Shaping a minibinder against a Phytophthora TKL protein kinase

A surface built from beta strands and rich in tyrosine poses a mixed chemical problem. Its aromatic rings offer nonpolar area to cover, while its hydroxyls, exposed backbone and scattered charges need partners once water is displaced. Such a site, on a TKL protein kinase from Phytophthora, was the target of a 90-residue minibinder. All structures and changes in binding described here were computed, and none was measured.

The target sequence, possibly one domain of the protein: MLHLLWLLLLQLNSPLAAAATYSIEGFYLDGVCSTSNAYQAHAVAVSDCTATACSNGGNLSSSSSSGGVVGSDVESIECSTDYVTSLINVLGGSTYVIVVRFEDENCTTLYYGYGTTELGTCEENKYQGGYSISALDADGSASIQYFSDPTCSSTYASVTANSSAVTNHECSSSNYAWYTSGGPQLASDSRGAVSTSSTSGSSGDGRNYSRGDIHEPVSAAYSGD

The starting binder: SERQRKVRRIKLRIKVRLDLMTMQPEQSPKEAKEFFEEVKEAWKEGDLTVEDLENIVRKLESSKNEGLKELLEKMKALLEEARKAEAAAQ

Predicted starting complex, target first:
């Protein structure tokens, strides 16, 4: 018993004992937070994470001027040590774009994660505010255009990644890494959490973009349903 | 708590908008104005600290972005007002 307590005390003093914890907020089009109706998800590092079951906002959309897609205030919060896997689990029933922004040039300290299935349309960022149009192109490249207005009339910022950067989740010179539903390797990202195996959607194609080559480009489909 | 989560969202939003603006080679005057109004409102609501305003000014100074010089001047003025208000509240 004493040596178990002594070992626990050593673990408590380790700077690695407090592995980062992430709050994963999912946003849904229904009032019950169905995974098939998730349209946006966010990840941030937190010191205190409290999970929240599906709640708040009701079933009525707060159309606070989001342009094409009616945003819902219905959300859930889960606590995770693997934000990439968690974002994919929330959004993986649909075609998605996930971008992870880091505080550092080596892409090691999470600043925030953002994912959406509302591709090609003007949408409100439900966590941060503001508006954006996200796209996944036929060649596997991805982009987000940022707007301050709800009609997405004039961009003030834009970030992009070519297909190689998306496929390999490369740390960009602007401290971004990308994960898309067209990507082949979702399980081995070491950037901020212990990665788990790929989601069910990638079990047959763990090595390359074979499904991505067959998968239709999101910009053509607007995915959604 | 819900209040802490709301403040975290507002601070993150402001920081992200600032980072995105400072990375762009050209800035819309409209975007810089809207950013300033957002920061000013967040300060008025008590969601930001003097240290947060200082960090924004530092980021703008270090970016050396010519299109953001007017924003930097406005932010410095707001910071001076905030410092006076904090001193007066002591």
């Amino acid at each position: 018993m004493l040596h178990l307590l002594w070992l626990l005390l050593l673990q408590l003093n380790s700077p690695l004992a407090a592995a980062a914890t992430y709050s994963i907020e999912g946003f849904y089009l229904d009032g019950v937070c169905s995974t098939s109706n998730a349209y946006q998800a966010h990840a941030v590092a937190v010191s205190d994470c409290t999970a929240t079951a599906c709640s708040n906002g009701g079933n009525l959309s707060s159309s606070s001027s989001s342009g094409g897609v009616v945003g819902s205030d219905v959300e859930s919060i889960e606590c995770s040590t693997d934000y990439v896997t968690s974002l994919i689990n929330v959004l993986g029933g649909s075609t998605y774009v996930i971008v992870v922004r880091f505080e550092d040039e080596n892409c090691t300290t999470l600043y925030y994660g953002y994912g959406t299935t509302e591709l090609g349309t003007c949408e409100e960022n439900k966590y941060q505010g503001g508006y954006s149009i996200s796209a996944l192109d036929a060649d596997g490249s991805a982009s987000i255009q940022y707007f301050s207005d709800p009609t997405c009339s004039s961009t003030y910022a834009s970030v992009t990644a070519n297909s190689s950067a998306v496929t390999n989740h490369e740390c960009s010179s602007s401290n971004y890494a990308w994960y898309t539903s067209g990507g082949p390797q979702l399980a081995s990202d070491s950037r901020g959490a212990v990665s788990t195996s790929s989601t069910s959607g990638s079990s047959g194609d763990g090595r390359n973009y074979s499904r991505g080559d067959i998968h239709e480009p999101v910009s053509a489909a607007y995915s959604g349903d | 708590s819900e209040r802490q989560r709301k403040v975290r969202r507002i601070k993150l939003r402001i920081k992200v908008r600032l980072d995105l603006m400072t990375m762009q080679p050209e800035q819309s005057p409209k975007e810089a104005k809207e950013f300033f109004e957002e920061v000013k409102e967040a300060w008025k609501e008590g969601d930001l600290t003097v240290e947060d305003l200082e960090n924004i000014v530092r980021k703008l100074e270090s970016s050396k972005n010519e299109g953001l010089k007017e924003l930097l001047e406005k932010m410095k003025a707001l910071l001076e007002e905030a410092r006076k208000a904090e001193a007066a509240a002591q």

In the starting model, the binder's first helix lay across the strands. Its L12, K15 and V16 gathered around target Y111, and its L20 rested on target Y146, Y156 and A157. Each round mutated the best design so far, called the reference, which at first was the starting binder.

Round 1 made M23F, which was predicted to bind far worse. Binder M23, late in the first helix, had only grazed target R101, S174 and Y176. A rigid ring may not have fitted where flexible methionine did, but the variant had no reliable pose to confirm this.

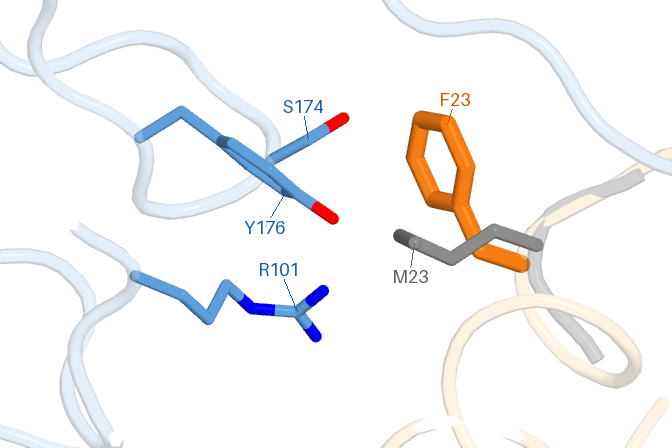
M23F laid onto the earlier pose, with the old side chain gray, the new one orange, and target R101, S174 and Y176 blue. Throughout, dashed lines are the polar contacts of just the one model drawn; only those that persist from model to model count as bonds in the text.

In round 2, K11H/Q24M came out far behind in the prediction. Binder K11 had no lasting contact, while Q24, in the loop after the first helix, lay against target A157. Methionine removed a polar amide there, but the complex could not be modelled confidently, and neither mutation could be blamed separately.

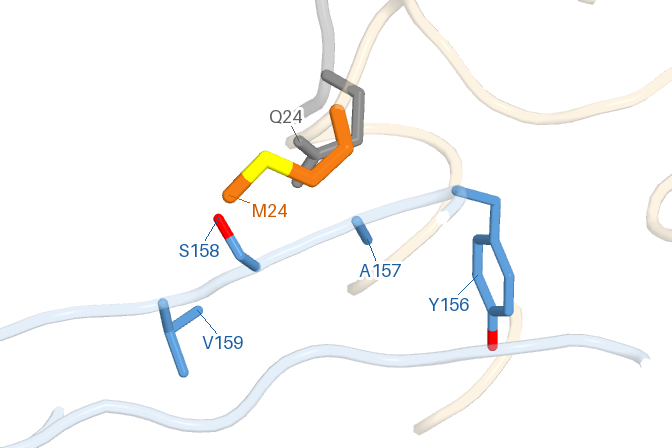
Q24M beside target Y156, A157, S158 and V159.

Round 3 tried V16I/Q24H, and predicted binding was much worse. Binder V16 had sat among target Y111, Y112 and Q128, where an extra carbon might have caused crowding. With no dependable pose, the histidine in the loop was an equally possible cause.

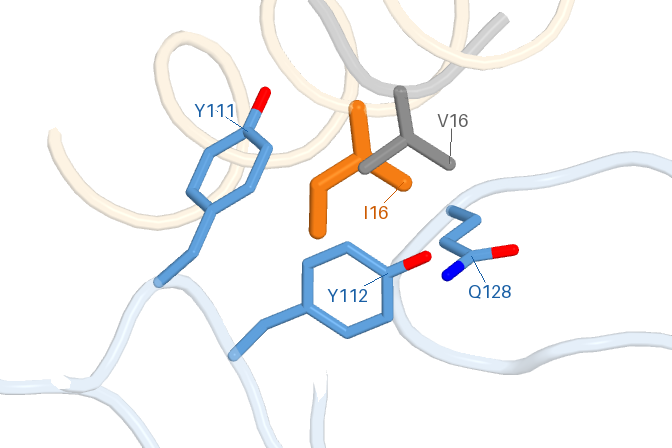
V16I among target Y111, Y112 and Q128.

K15M/L20Y, in round 4, fell far behind the reference in the prediction. Binder K15 had touched and hydrogen bonded to target Y111, and L20 had occupied the patch around target Y146. Tyrosine may have been too bulky there, although the paired mutation and an uncertain pose left this open.

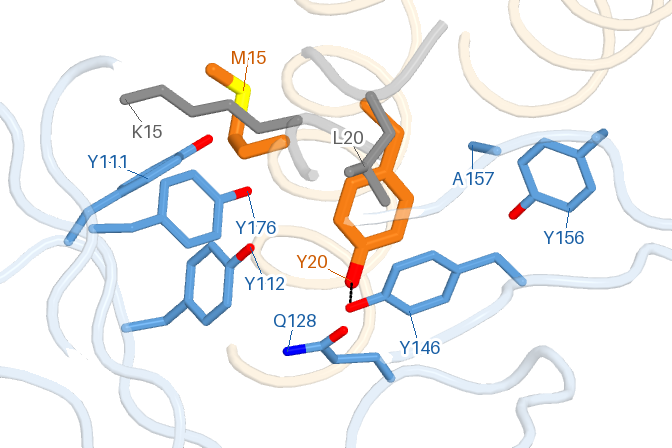
L20Y and K15M with target Y111, Y112, Y146, Y156 and A157.

Round 5 introduced E2S/R13Y, which was predicted to bind worse. Binder position 2 made no stable contact in either form. R13 had hydrogen bonded to the backbone of target Q128, whereas the tyrosine leaned on target Y127 and Q128 without that bond. The binder shifted, and its L12 and V16 lost target Y111, a loss that new contacts with target L60 and Y112 apparently did not repay.

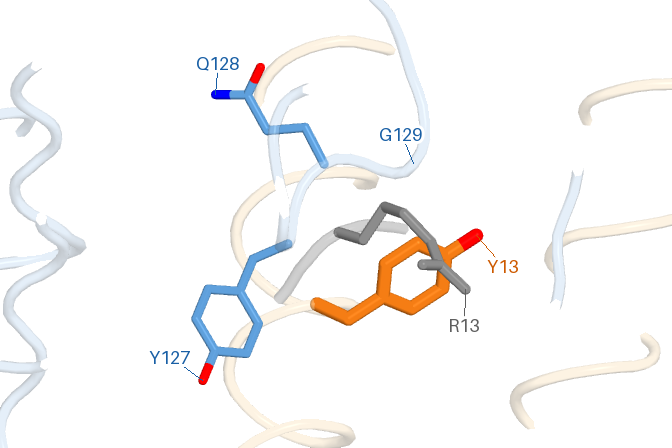
R13Y near target Y127, Q128 and G129.

In round 6, K15W/E31I came out about level in the prediction and was not kept. Binder W15 still lay on target Y111, and I31, in the second helix, on target Y156, but the old hydrogen bonds to target Y111 and S148 disappeared. In the shifted pose, binder Q24 bonded to the backbone of target S158, perhaps offsetting them.

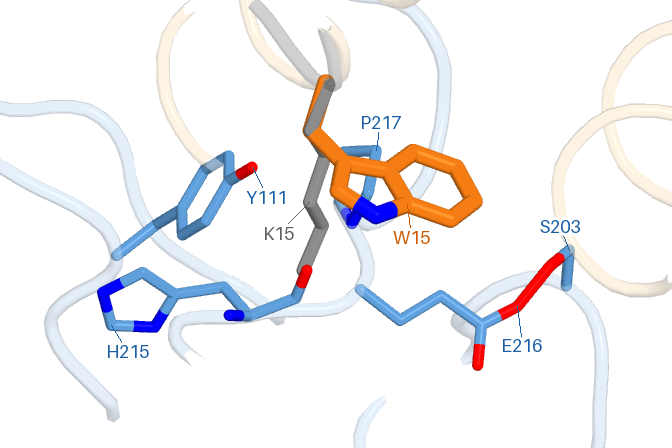
K15W, with the old binder laid onto the new pose, near target Y111, H215, E216 and P217.

Round 7 combined R13A/Q24H and was predicted to bind far worse. Alanine removed the side chain that had reached target Q128 and G129, and histidine changed the residue beside target A157. No trustworthy pose emerged, and either mutation could have been responsible.

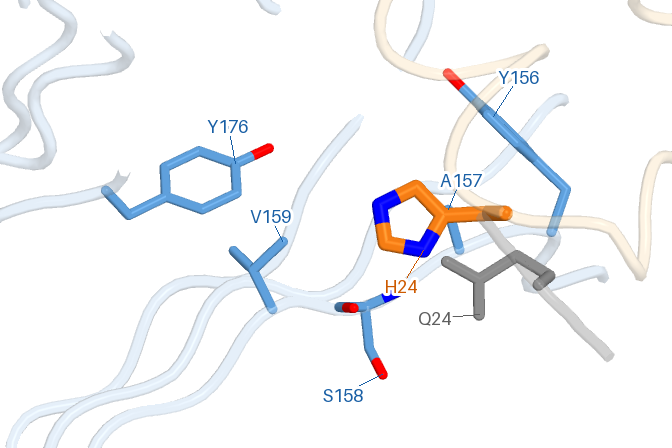
Q24H beside target Y156, A157, S158, V159 and Y176.

L20A alone made up round 8, and it came out far behind in the prediction. The binder could no longer be placed with confidence. Alanine was probably too short to cover target Y146, Y156 and A157, which suggested that the leucine served as a hydrophobic anchor.

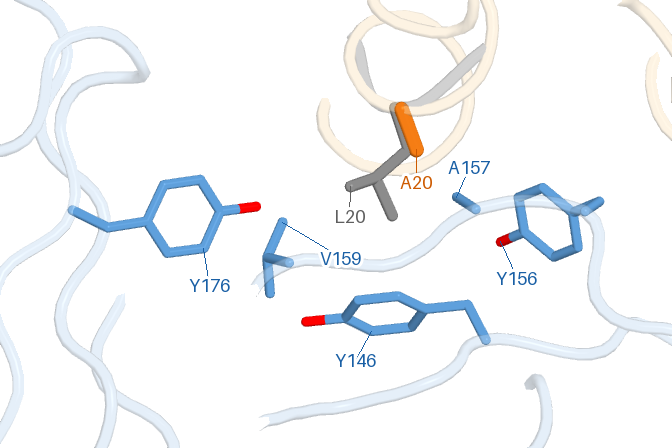
L20A laid onto the earlier pose, facing target Y146, Y156 and A157.

Round 9 tested R9F, with worse predicted binding. Binder R9 had formed salt bridges with target E25 and E75 while lying against target Y127. Phenylalanine kept the tyrosine contact in a shifted pose, but it could not pair with the acids, a likely source of the cost.

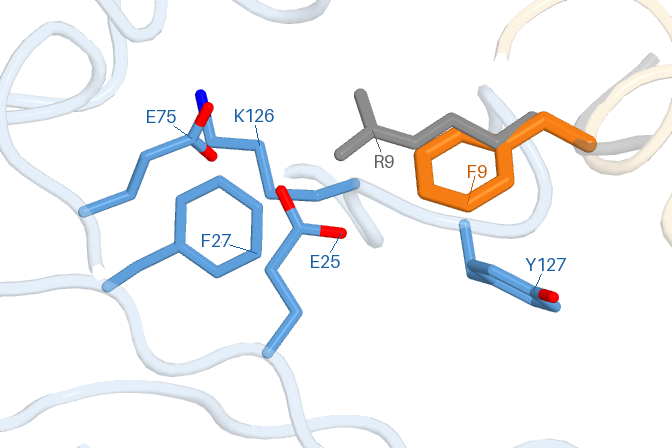
R9F near target E25, E75 and Y127.

R9L, in round 10, also came out behind in the prediction. Leucine likewise touched target Y127 and gave up the salt bridges, and binder L20 lost target Y156. Two differently shaped nonpolar residues thus pointed to the value of the arginine's charge.

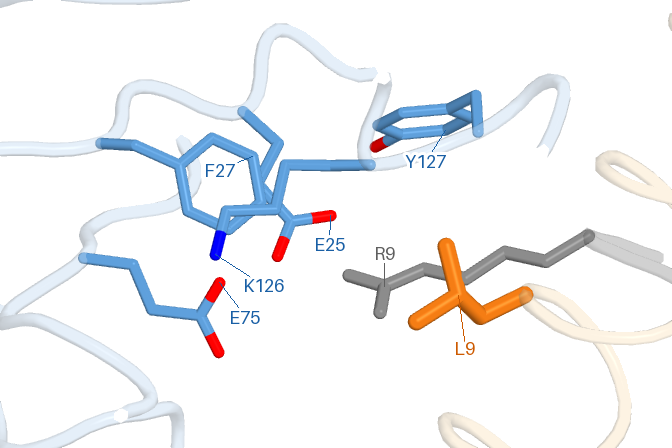
R9L near target E25, E75 and Y127.

Round 11 made R13Y/E31N, which was predicted to bind far better and replaced the starting binder as the reference. Binder Y13 lay over target Q128, G129 and G130, where glycines leave the backbone accessible to a flat ring. Binder N31 stayed on target Y156 and exchanged a hydrogen bond to target S148 for one to the backbone of T155. Binder L20 reached target Y176 and binder Q24 bonded to the backbone of target S158, although R9 lost its bridge to target E25. Because R13Y had fallen behind alongside E2S, the gain could have come from N31 or from the combination.

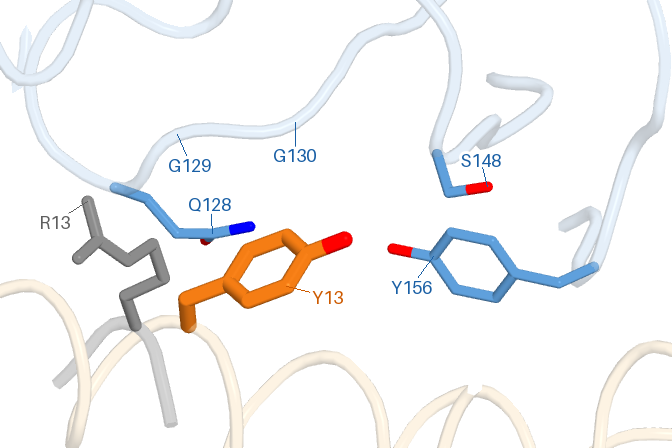
R13Y with target Q128, G129 and G130.

Round 12 repeated R9L on this new reference, and it trailed by a wide margin in the prediction. Here both arginine and leucine only brushed target Y127 and Q128, so the local contacts did not explain the result. Farther along, binder V16 traded target Y111 for Y112, and binder L20 lost target Y176.

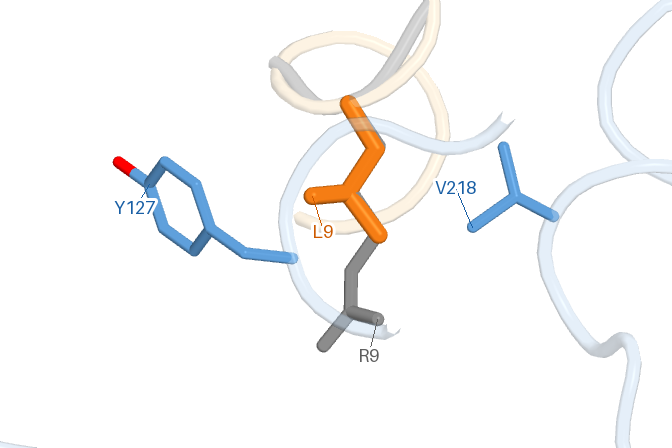
R9L, with the old binder laid onto the new pose, near target Y127 and V218.

In round 13, L12M came out ahead in the prediction and was carried forward with R13Y/E31N. Methionine kept target Y112, Y127 and Q128 but released Y111. Binder V16 and M21 gained target Y112 and Y156 respectively, while binder Y13 and L20 lost target Q128 and Y176. The unbranched chain may have let the helix settle more comfortably, though these exchanges gave no clear reason.

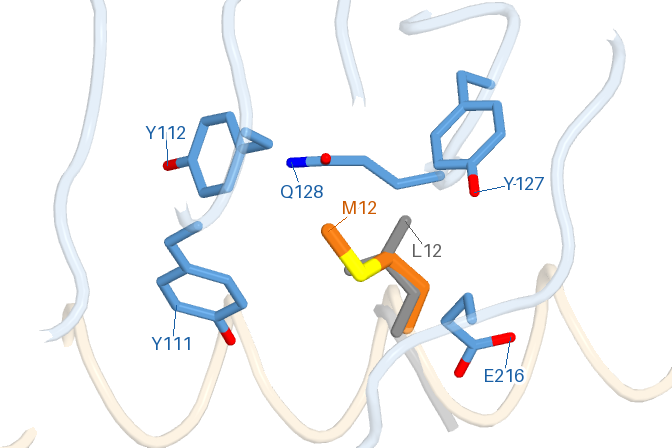
L12M among target Y111, Y112, Y127 and Q128.

Round 14 brought R9S/Y13I, predicted to bind much worse. In the reference, binder R9 now paired with target E124, and Y13 covered target G129 and G130. Serine bonded instead to the backbone of target L60, and isoleucine touched target Q128 and G129 but missed G130. The binder moved, and its R5 lost salt bridges to target E25 and E75, so the damage probably extended beyond the mutated sites.

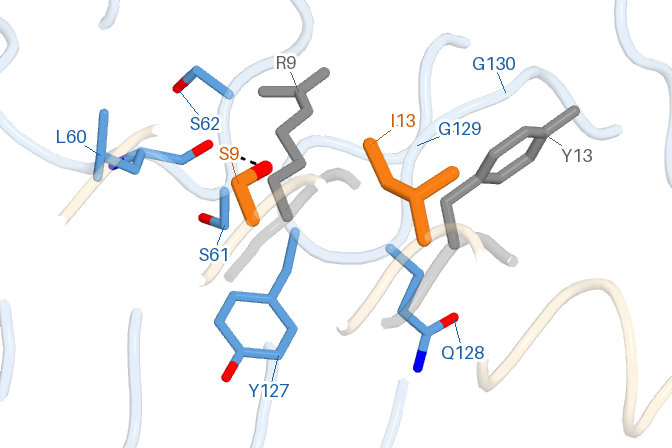
R9S and Y13I with target L60, Q128, G129 and G130.

R5Y/R17T, in round 15, landed far behind in the prediction. At binder position 5, tyrosine replaced the salt bridges to target E25 and E75 with hydrogen bonds and added packing on target L60 and I77. Threonine lost the contact that binder R17 had made with target Y156, and the shifted pose loosened binder R8 from target Y127. Removing either arginine could have mattered.

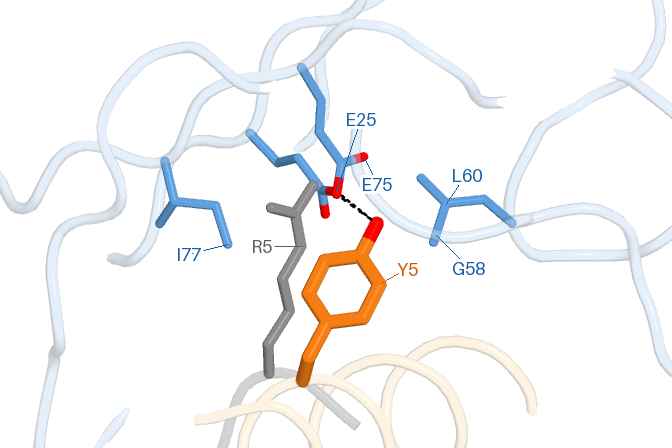
R5Y, with the old binder laid onto the new pose, near target E25, L60, E75 and I77.

Round 16 made K11R/L20Y, and the variant was predicted to bind far worse. Binder position 11 still had no steady partner. Y20 kept the leucine's contacts, reached target V159 and hydrogen bonded to target Y112 and Y176. However, binder R5 lost target E25, R8 lost its bond to the backbone of target Y127, and M21 left target Y156. The larger ring seemingly gained local contacts at the expense of others along the helix.

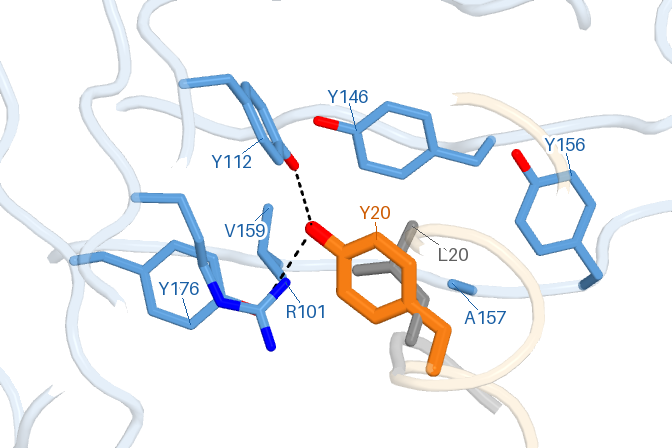
L20Y among target Y112, Y146, Y156, A157, V159 and Y176.

The best design overall was the reference from round 13, L12M/R13Y/E31N, which had a confidently modelled interface and was predicted to bind far better than the start.

Its sequence: SERQRKVRRIKMYIKVRLDLMTMQPEQSPKNAKEFFEEVKEAWKEGDLTVEDLENIVRKLESSKNEGLKELLEKMKALLEEARKAEAAAQ

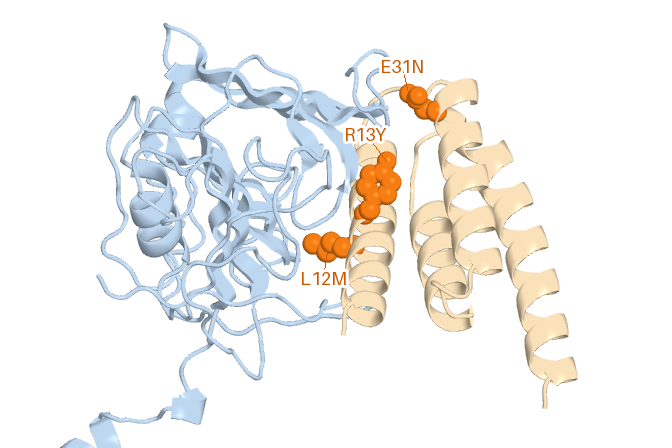
The final complex, with the target pale blue, the binder pale orange, and the side chains changed by L12M/R13Y/E31N as orange spheres.

The predictions favored a first helix with a charged beginning and a nonpolar middle. Binder R5 and R9 met target E25, E75 and E124, and binder R8 held target Y127. Methionine was preferred to leucine at binder position 12, beside V16 on target Y112, and a medium-sized leucine at position 20 suited target Y146, Y156 and A157. Tyrosine at binder position 13, over the target's glycines, and asparagine at 31, bonded to its backbone, were favored as a pair.

The predictions argued against replacing binder R9 with an uncharged residue, shrinking L20 or putting phenylalanine at position 23. Tyrosine at 5 or 20 and replacements of Q24 also looked unfavorable, though they were tried only alongside other mutations. Extra contacts at one position were a poor guide to predicted binding when the rest of the helix lost its own.